Client: The target is a PhnB-like domain-containing protein, with this sequence: MKSNPYLSFRDNAREALDFYQSVFGGTTAINTFEDFNASEDPEEKNWVMHGQLEAPSGLVLMMADTPKSMEYSPGGSMSISLSGFLKEKGELEGYWNKLADGGQVIMPLEAPVWGGIFGMVVDRYSVTWMVSISDDNETS

The starting design is a 90-residue minibinder: SRSLLLKQVRSNAMAFVVNFGEHFERSLKKRGKKNLKKALKEFKREAKKAIRNLFKLKMGSDEEEEVKKEIDEVTEIANKKGEEIVKEVQ

Here is the predicted structure of the unmutated complex.
């Protein structure tokens, strides 16, 4: 069983998808509203009806632009948590640095006195991320 | 609407409380039980700061009465969560 976040944007999901590919790596695919004759609005024809990123880590992000006929709310109530162990620290810190570039850091990715590393950031596309790095190794 | 936005930001803040709390609990179990009072104090302080930052960012201000009320309520939930975690680790 898999869980795939589905992100909603007004009209810039293509740019967001490119950004997340630069963060996580991997391959992308896009279908526009024009591809499926899913809108008669010329402005919406090139909007993303479905976009998908498949990263080498196994992370999958899906996303779409929101037709004008539908109400749009940036980010909604969803947050994405990336969690891992000490062996993944470098990888997770790498993602964090790129997600935070151009974003707003809510809690810096730092170790508190009780250990571990935790951070929270709202990225340049208004998506909220948390990163949690445990002090242990799953296999140790 | 602004009411819908406030509800969405509260949900984001609650997600933070849960995840930060789970991180705190896991870390305390790994690090042992010394200085739990100091750890709890830091947990509460950092949670409050993050909750305020999130509401201020998403709502544009943390000075409105509705926003202040939500910050206080979520902060109290975080405080109680931290206290429960310390009690269970003891």
């Amino acid at each position: 069983m898999k869980s795939n976040p589905y992100l909603s944007f007004r009209d810039n999901a293509r740019e967001a998808l490119d950004f997340y590919q630069s963060v996580f790596g991997g391959t992308t695919a896009i279908n526009t509203f024009e591809d499926f004759n899913a809108s008669e609005d010329p402005e919406e024809k090139n909007w993303v009806m479905h976009g998908q990123l498949e990263a080498p880590s196994g992370l999958v992000l899906m996303m779409a632009d929101t037709p004008k006929s539908m109400e749009y709310s940036p980010g909604g109530s969803m947050s994405i948590s990336l969690s891992g162990f000490l062996k993944e620290k470098g990888e997770l810190e790498g993602y964090w640095n790129k997600l935070a570039d151009g974003g707003q850091v809510i809690m810096p990715l730092e170790a508190p006195v009780w250990g571990g590393i935790f951070g929270m950031v709202v990225d340049r596309y208004s998506v909220t991320w948390m990163v949690s790095i445990s002090d242990d190794n799953e296999t140790s | 609407s602004r009411s819908l936005l406030l509800k969405q930001v509260r949900s984001n803040a609650m997600a933070f409380v849960v995840n930060f709390g789970e991180h705190f609990e896991r870390s305390l179990k790994k690090r042992g039980k010394k200085n739990l009072k100091k750890a709890l104090k830091e947990f509460k302080r950092e949670a409050k700061k993050a909750i305020r930052n999130l509401f201020k960012l998403k709502m544009g201000s943390d000075e409105e009465e509705e926003v202040k009320k939500e910050i206080d309520e979520v902060t109290e939930i975080a405080n109680k969560k931290g206290e429960e975690i310390v009690k269970e680790v003891q």

Where does it sit?

Consultant: Two binder helices lie across the target's strands and neighboring loops. The strands offer a nonpolar patch of Ile106, Met107, Phe118 and Met120, flanked by one loop carrying Trp114 and another, rich in serine and glycine, around Ser77. Residues we name above 70 are the target's, and lower numbers are the binder's. The structures and every effect on binding come from computation rather than experiment.

Client: The first trial swaps Arg31 to Lys. The arginine rests against target Gly115 and forms a salt bridge with Asp135. What happens?

Consultant: The swap is predicted to be neutral, so Arg31 stays. Lysine gives up both contacts and leans on Trp114 instead, suggesting that the salt bridge adds little or that the new contact offsets its loss.

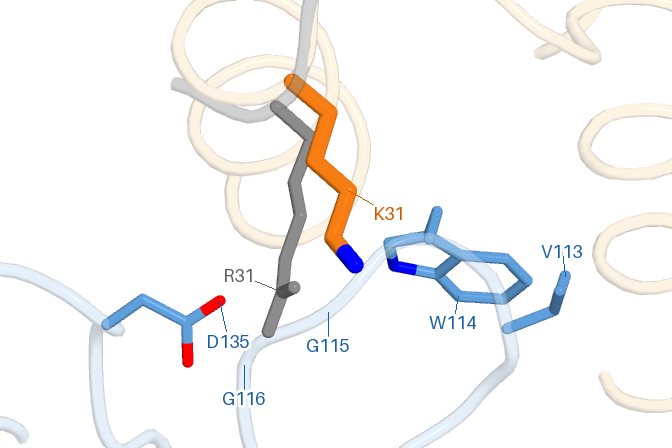
Arg31 to Lys near Trp114, Gly115 and Asp135, with the old side chain gray, the new one orange and target residues blue. In every panel, a dashed line is a polar contact in that particular model; the text counts only contacts that most of the models share.

Client: What about Gln8 to Asn with Leu57 to Val? Gln8 hydrogen-bonds to target Ser73 and touches Gly76, while Leu57 meets Gln104, Ile106 and Val122.

Consultant: Computed binding goes up, making this the best design so far. Both shorter side chains keep their partners, and Asn8 adds Ser77. Nearby, binder Ser1 and Leu4 gain contacts with target Glu71. The first helix may settle more snugly, though neither swap can be credited alone.

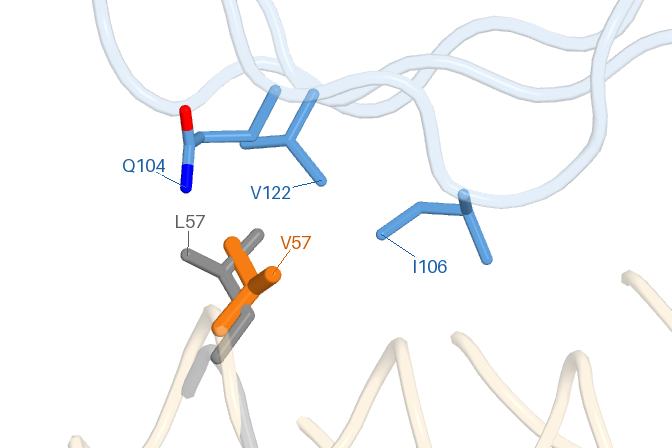
Leu57 to Val beside target Gln104, Ile106 and Val122.

Client: From there, take Asn8 to Thr and Ala50 to Lys. Asn8 lies along the target's serine-rich loop, and Ala50 touches Met107.

Consultant: This is a far poorer predicted binder, and both swaps are dropped. No reliable bound arrangement emerges, so there are no new contacts to interpret. A long, charged lysine may fit badly against Met107, or threonine may disturb the loop contacts.

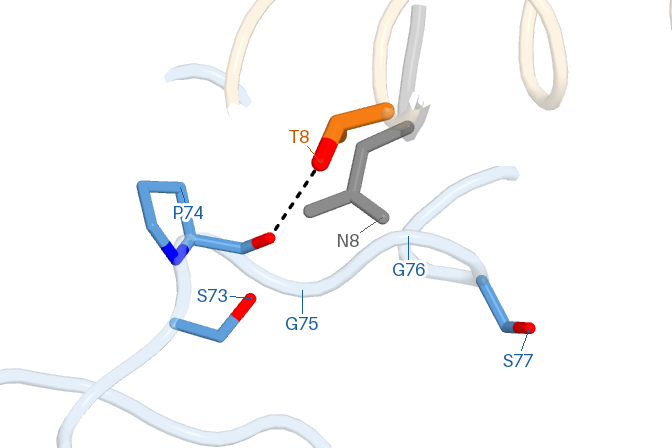
Asn8 to Thr beside the target loop from Ser73 to Ser77.

Client: How about Ser1 to Asn with Glu46 to Asp? Ser1's backbone hydrogen-bonds to target Glu71, and Glu46 only grazes Met107.

Consultant: Computed binding holds level, and neither is kept. Asn1 has no lasting contact, and Asp46 just brushes Met107 and Pro112. Binder Leu4 loses Glu71, and Asn12 loses its bonds to the target backbone, so those contacts appear dispensable here.

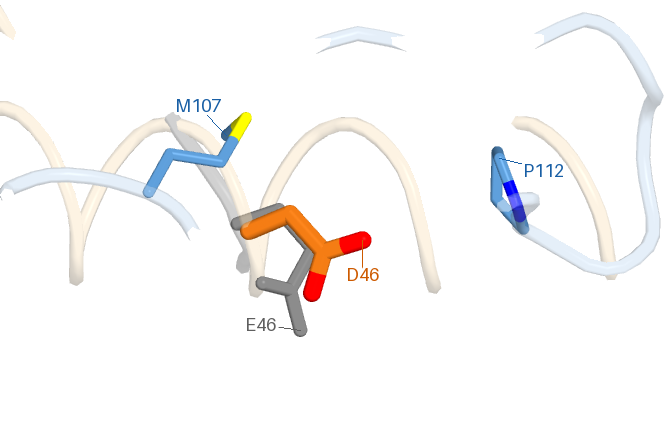
Glu46 to Asp near target Met107 and Pro112.

Client: Arg31 to Lys comes up again. In the best design so far, the arginine hydrogen-bonds to the backbone of target Val113 and lies against Trp114.

Consultant: Predicted binding is about the same, and arginine remains. Lysine reproduces both contacts, so either long, positive side chain seems to serve.

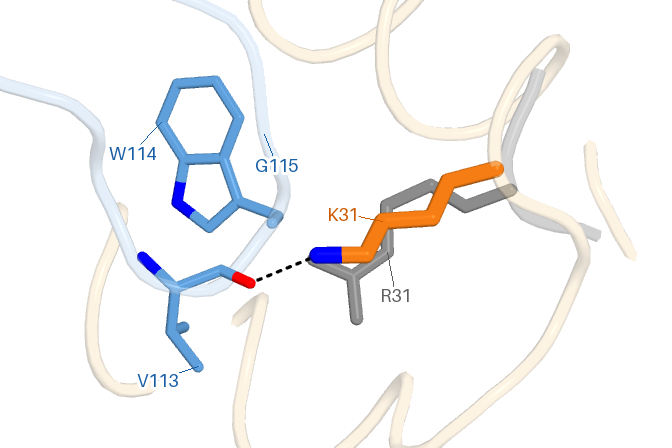
Arg31 to Lys beside target Val113, Trp114 and Gly115.

Client: And Leu4 to Gly with Arg26 to Tyr? Leu4 touches target Glu71 and Ser73, and Arg26 hydrogen-bonds to Ser134.

Consultant: Together they are predicted to be neutral and are not carried forward. Gly4 has no stable partner, and binder Ser1 and Asn8 lose hydrogen bonds. Tyr26 rests on Ser134 and Asp136, hydrogen-bonding to the latter. A gain may cancel a loss, or both positions may matter little.

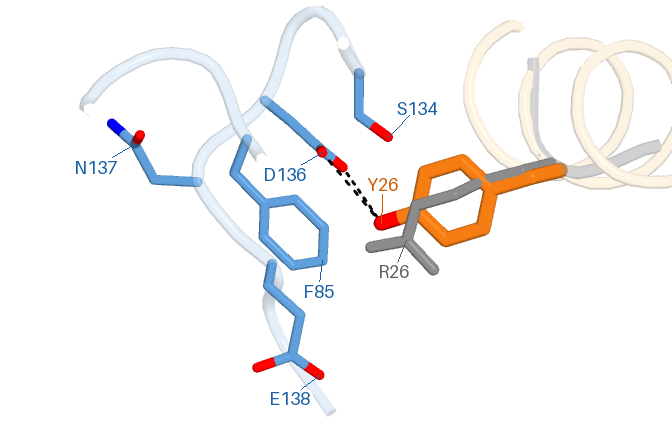
Arg26 to Tyr near target Ser134 and Asp136.

Client: Another trial pairs Leu4 to Lys with Phe24 to Arg. Leu4 has those same partners, and Phe24 sits against target Trp114.

Consultant: The pair is predicted to weaken binding and is set aside. Lys4 loses the leucine's contacts, while Arg24 leaves Trp114 for Pro112 and the backbone of Gly116. Since losing Leu4 is tolerated in the previous pair, the missing aromatic contact with Trp114 is the likelier cause, though it isn't isolated.

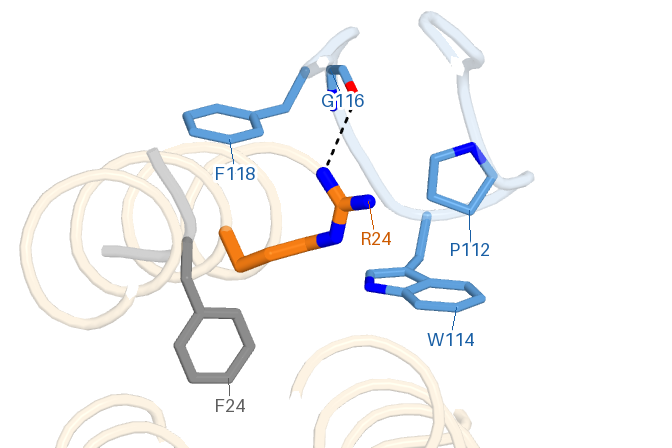
Phe24 to Arg among target Pro112, Trp114, Gly116 and Phe118.

Client: What of Ser27 to Asn with Phe43 to Met? Both original residues touch target Trp114, and Ser27 hydrogen-bonds to the Gly115 backbone.

Consultant: Computed binding goes down, so neither stays. Both replacements still reach Trp114, and Asn27 bonds to the Gly116 backbone instead. The contacts don't clearly explain the drop. Perhaps the loop accommodates a small serine and a flat ring better than their substitutes.

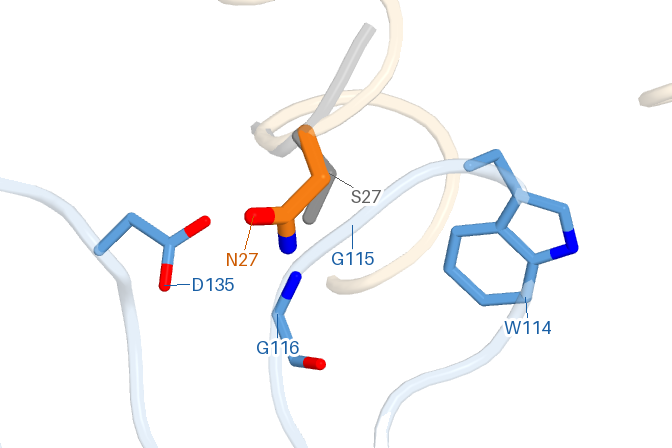
Ser27 to Asn beside target Trp114, Gly115 and Gly116.

Client: Next come Asn12 to Gln and Phe16 to Met. Asn12 hydrogen-bonds to target Ser79 and the backbones of Ser77 and Met78. Phe16 covers Met107, Phe118 and Met120.

Consultant: That design is predicted to bind much more weakly and is discarded. Gln12 finds other hydrogen bonds, to the Gly76 backbone and Thr128, but Met16 retains only Met120. A slender methionine probably cannot cover the nonpolar patch as a ring does, although Gln12 may share the blame.

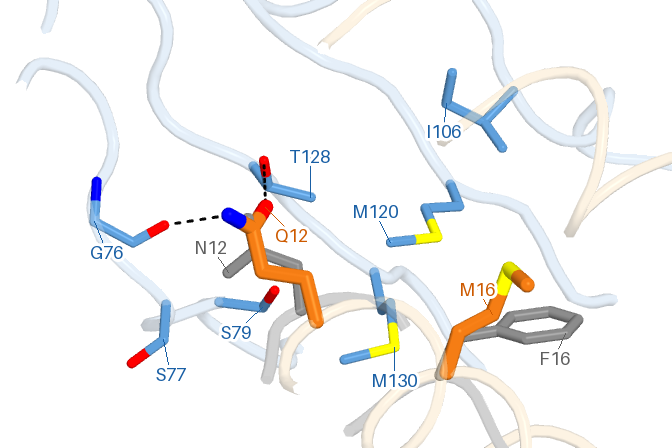
Asn12 to Gln and Phe16 to Met near target Gly76, Ser77, Met120 and Thr128.

Client: What does Asn12 to Asp do alone, starting from those same hydrogen bonds?

Consultant: It leaves computed binding essentially unchanged, and Asn12 is retained. Aspartate only skims the loop, Met120 and Thr128, which suggests that the asparagine's hydrogen bonds bring little net benefit. Polar groups must give up bonds to water to make them.

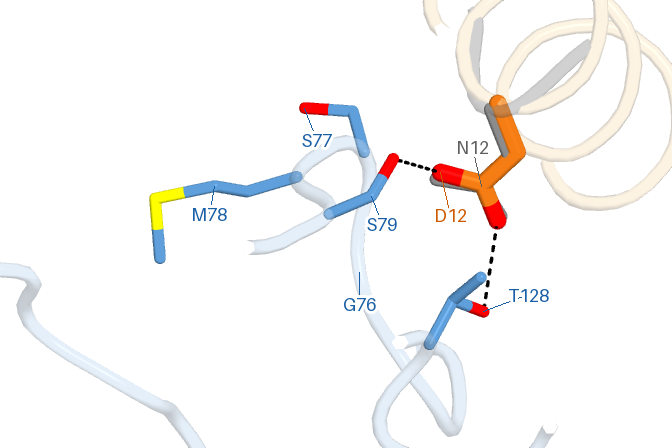
Asn12 to Asp beside target Ser77, Met78, Ser79 and Thr128.

Client: Consider Leu5 to Asp with Glu42 to Lys. Leu5 scarcely reaches target Ser73 and Pro74, while Glu42 lies against Val113 and Trp114.

Consultant: The combination is predicted to be deleterious and is left behind. Asp5 gains a hydrogen bond to Ser73, and Lys42 keeps both neighbors, so the local contacts offer no explanation. Aspartate's low helix propensity or the charge reversal at 42 could be responsible.

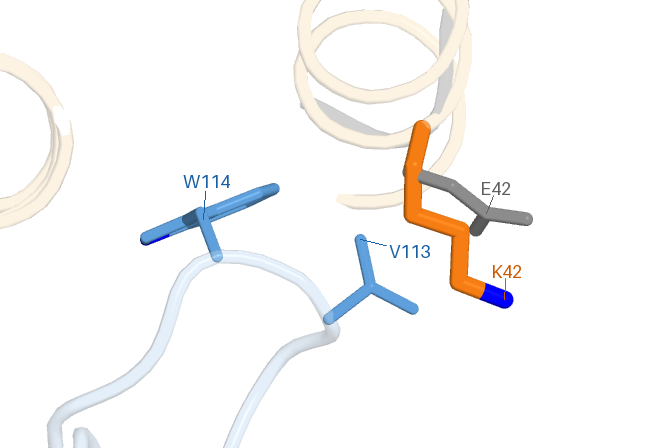
Glu42 to Lys beside target Val113 and Trp114.

Client: How does Ala39 to Tyr fare? The alanine touches target Trp114.

Consultant: It is predicted to strengthen binding, and joins Asn8 and Val57 in the best design so far. Tyr39 contacts Val113 as well as Trp114. Its broad ring probably covers loop surface that a methyl group cannot reach, outweighing small losses such as binder Ser27's bond to Gly115.

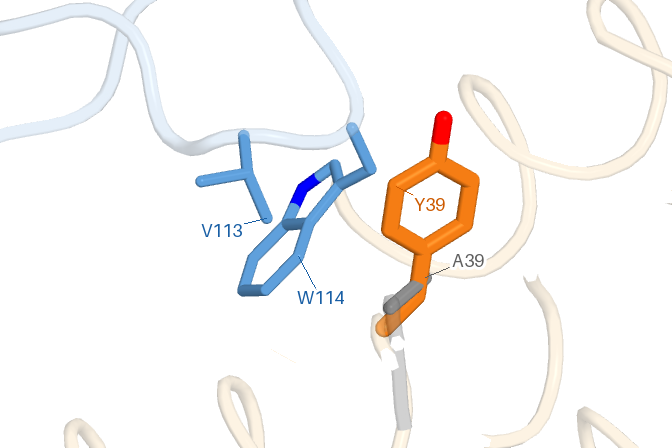
Ala39 to Tyr beside target Val113 and Trp114.

Client: On that design, what about Phe20 to Pro? The phenylalanine spans target Met107, Trp114 and Phe118.

Consultant: Computed binding falls sharply, so Phe20 stays. Proline holds only Phe118, and binder Ser1 and Leu4 lose contacts too. The swap removes a ring linking the strand patch to Trp114, and proline probably also distorts the helix, since it lacks a backbone amide hydrogen.

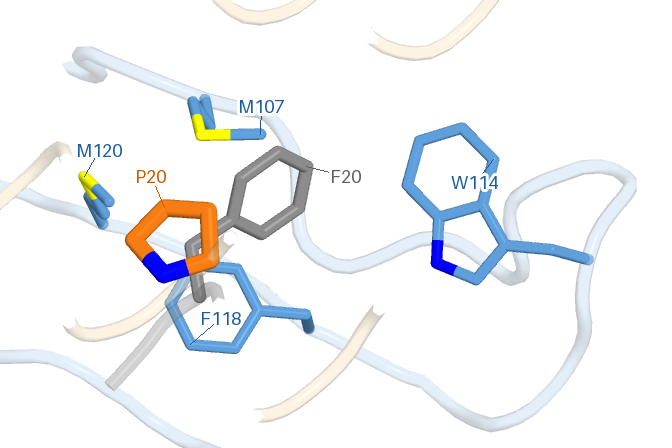
Phe20 to Pro among target Met107, Trp114, Phe118 and Met120.

Client: And His23 to Ile? The histidine touches target Pro112, Gly116, Ile117 and Phe118, with hydrogen bonds to Trp114 and the Ile117 backbone.

Consultant: This is an about equally good predicted binder, so His23 remains. Isoleucine sits against Gly116, Phe118 and Ser134, and binder Ser27 regains its bond to Gly115. Nonpolar contact and that restored bond may make up for the histidine's hydrogen bonds.

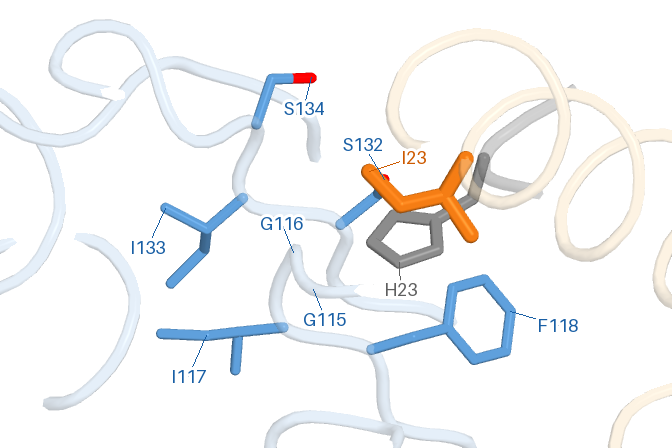
His23 to Ile near target Gly116, Ile117, Phe118 and Ser134.

Client: Take Asn12 to Thr with Phe20 to Asp. Asn12 bonds to target residues Ser77 through Ser79, and Phe20 again spans Met107, Trp114 and Phe118.

Consultant: These swaps are predicted to be strongly deleterious and are rejected. Thr12 keeps the bond to Ser77, and Asp20 touches only Phe118. Given that position 12 tolerates aspartate, the likelier cause is replacing Phe20's ring with a charge in nonpolar surroundings, though threonine is not tested alone.

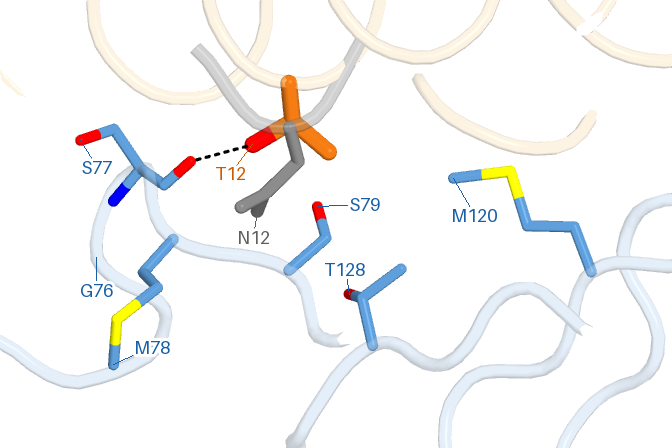
Asn12 to Thr beside target Ser77, Met78 and Ser79.

Client: What about Met14 to Glu with Val18 to Glu? Neither original residue is in regular contact with the target.

Consultant: The variant is predicted to bind more tightly and becomes the best design so far. Neither glutamate makes a lasting target contact. Elsewhere, binder Phe16 gains Met130 and Arg26 loses its bond to Ser134, which hardly explains the result. The glutamates might favor the helix or temper the binder's positive charge, but that is conjecture.

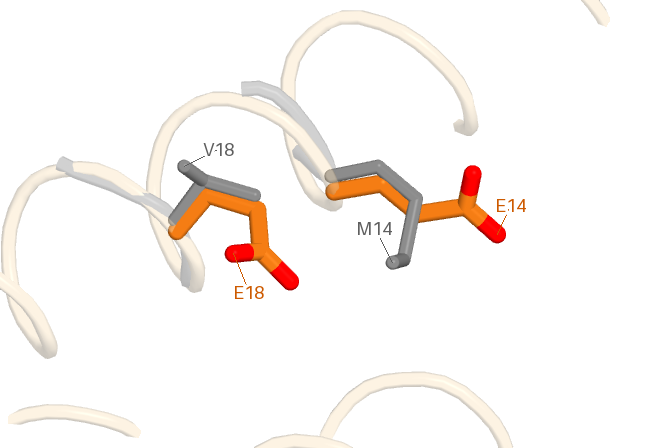
Met14 to Glu and Val18 to Glu, with no target residue close enough to be drawn.

Client: Which design ranks highest overall?

Consultant: That one, a far better predicted binder than the start. It carries Gln8 to Asn, Met14 to Glu, Val18 to Glu, Ala39 to Tyr and Leu57 to Val: SRSLLLKNVRSNAEAFVENFGEHFERSLKKRGKKNLKKYLKEFKREAKKAIRNLFKVKMGSDEEEEVKKEIDEVTEIANKKGEEIVKEVQ

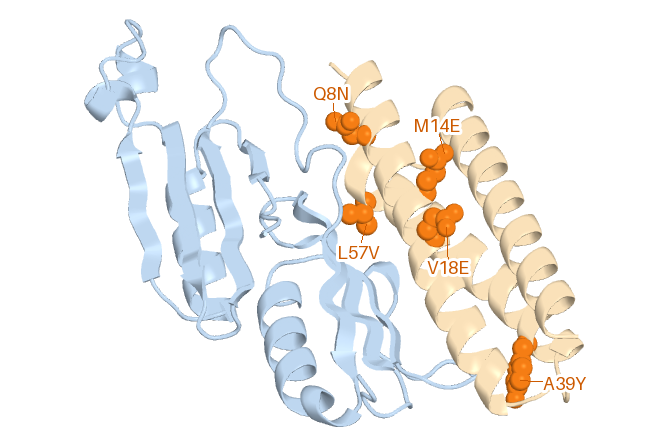
The final complex, with the target pale blue, the binder pale orange and side chains that differ from the start as orange spheres.

Client: So what does this target want from a binder?

Consultant: The predictions favor an aromatic center, with binder Phe16 and Phe20 over the target's patch around Met107 and Phe118, and Phe20, Phe24, Tyr39 and Phe43 gathered around Trp114. Single swaps support positions 20 and 39, whereas the evidence for the other rings comes from pairs.

Around that center, they favor a short amide at 8 together with a compact nonpolar residue at 57, and glutamates together at 14 and 18, off the interface. There is latitude at 12, 23 and 31, where aspartate, isoleucine and lysine respectively leave computed binding level despite lost polar contacts.

They argue against proline in the middle of the first helix and against trading the central rings for charged or slimmer side chains. Small residues at 27 and 50 and glutamate at 42 also look safer left alone, although each is changed only alongside another swap.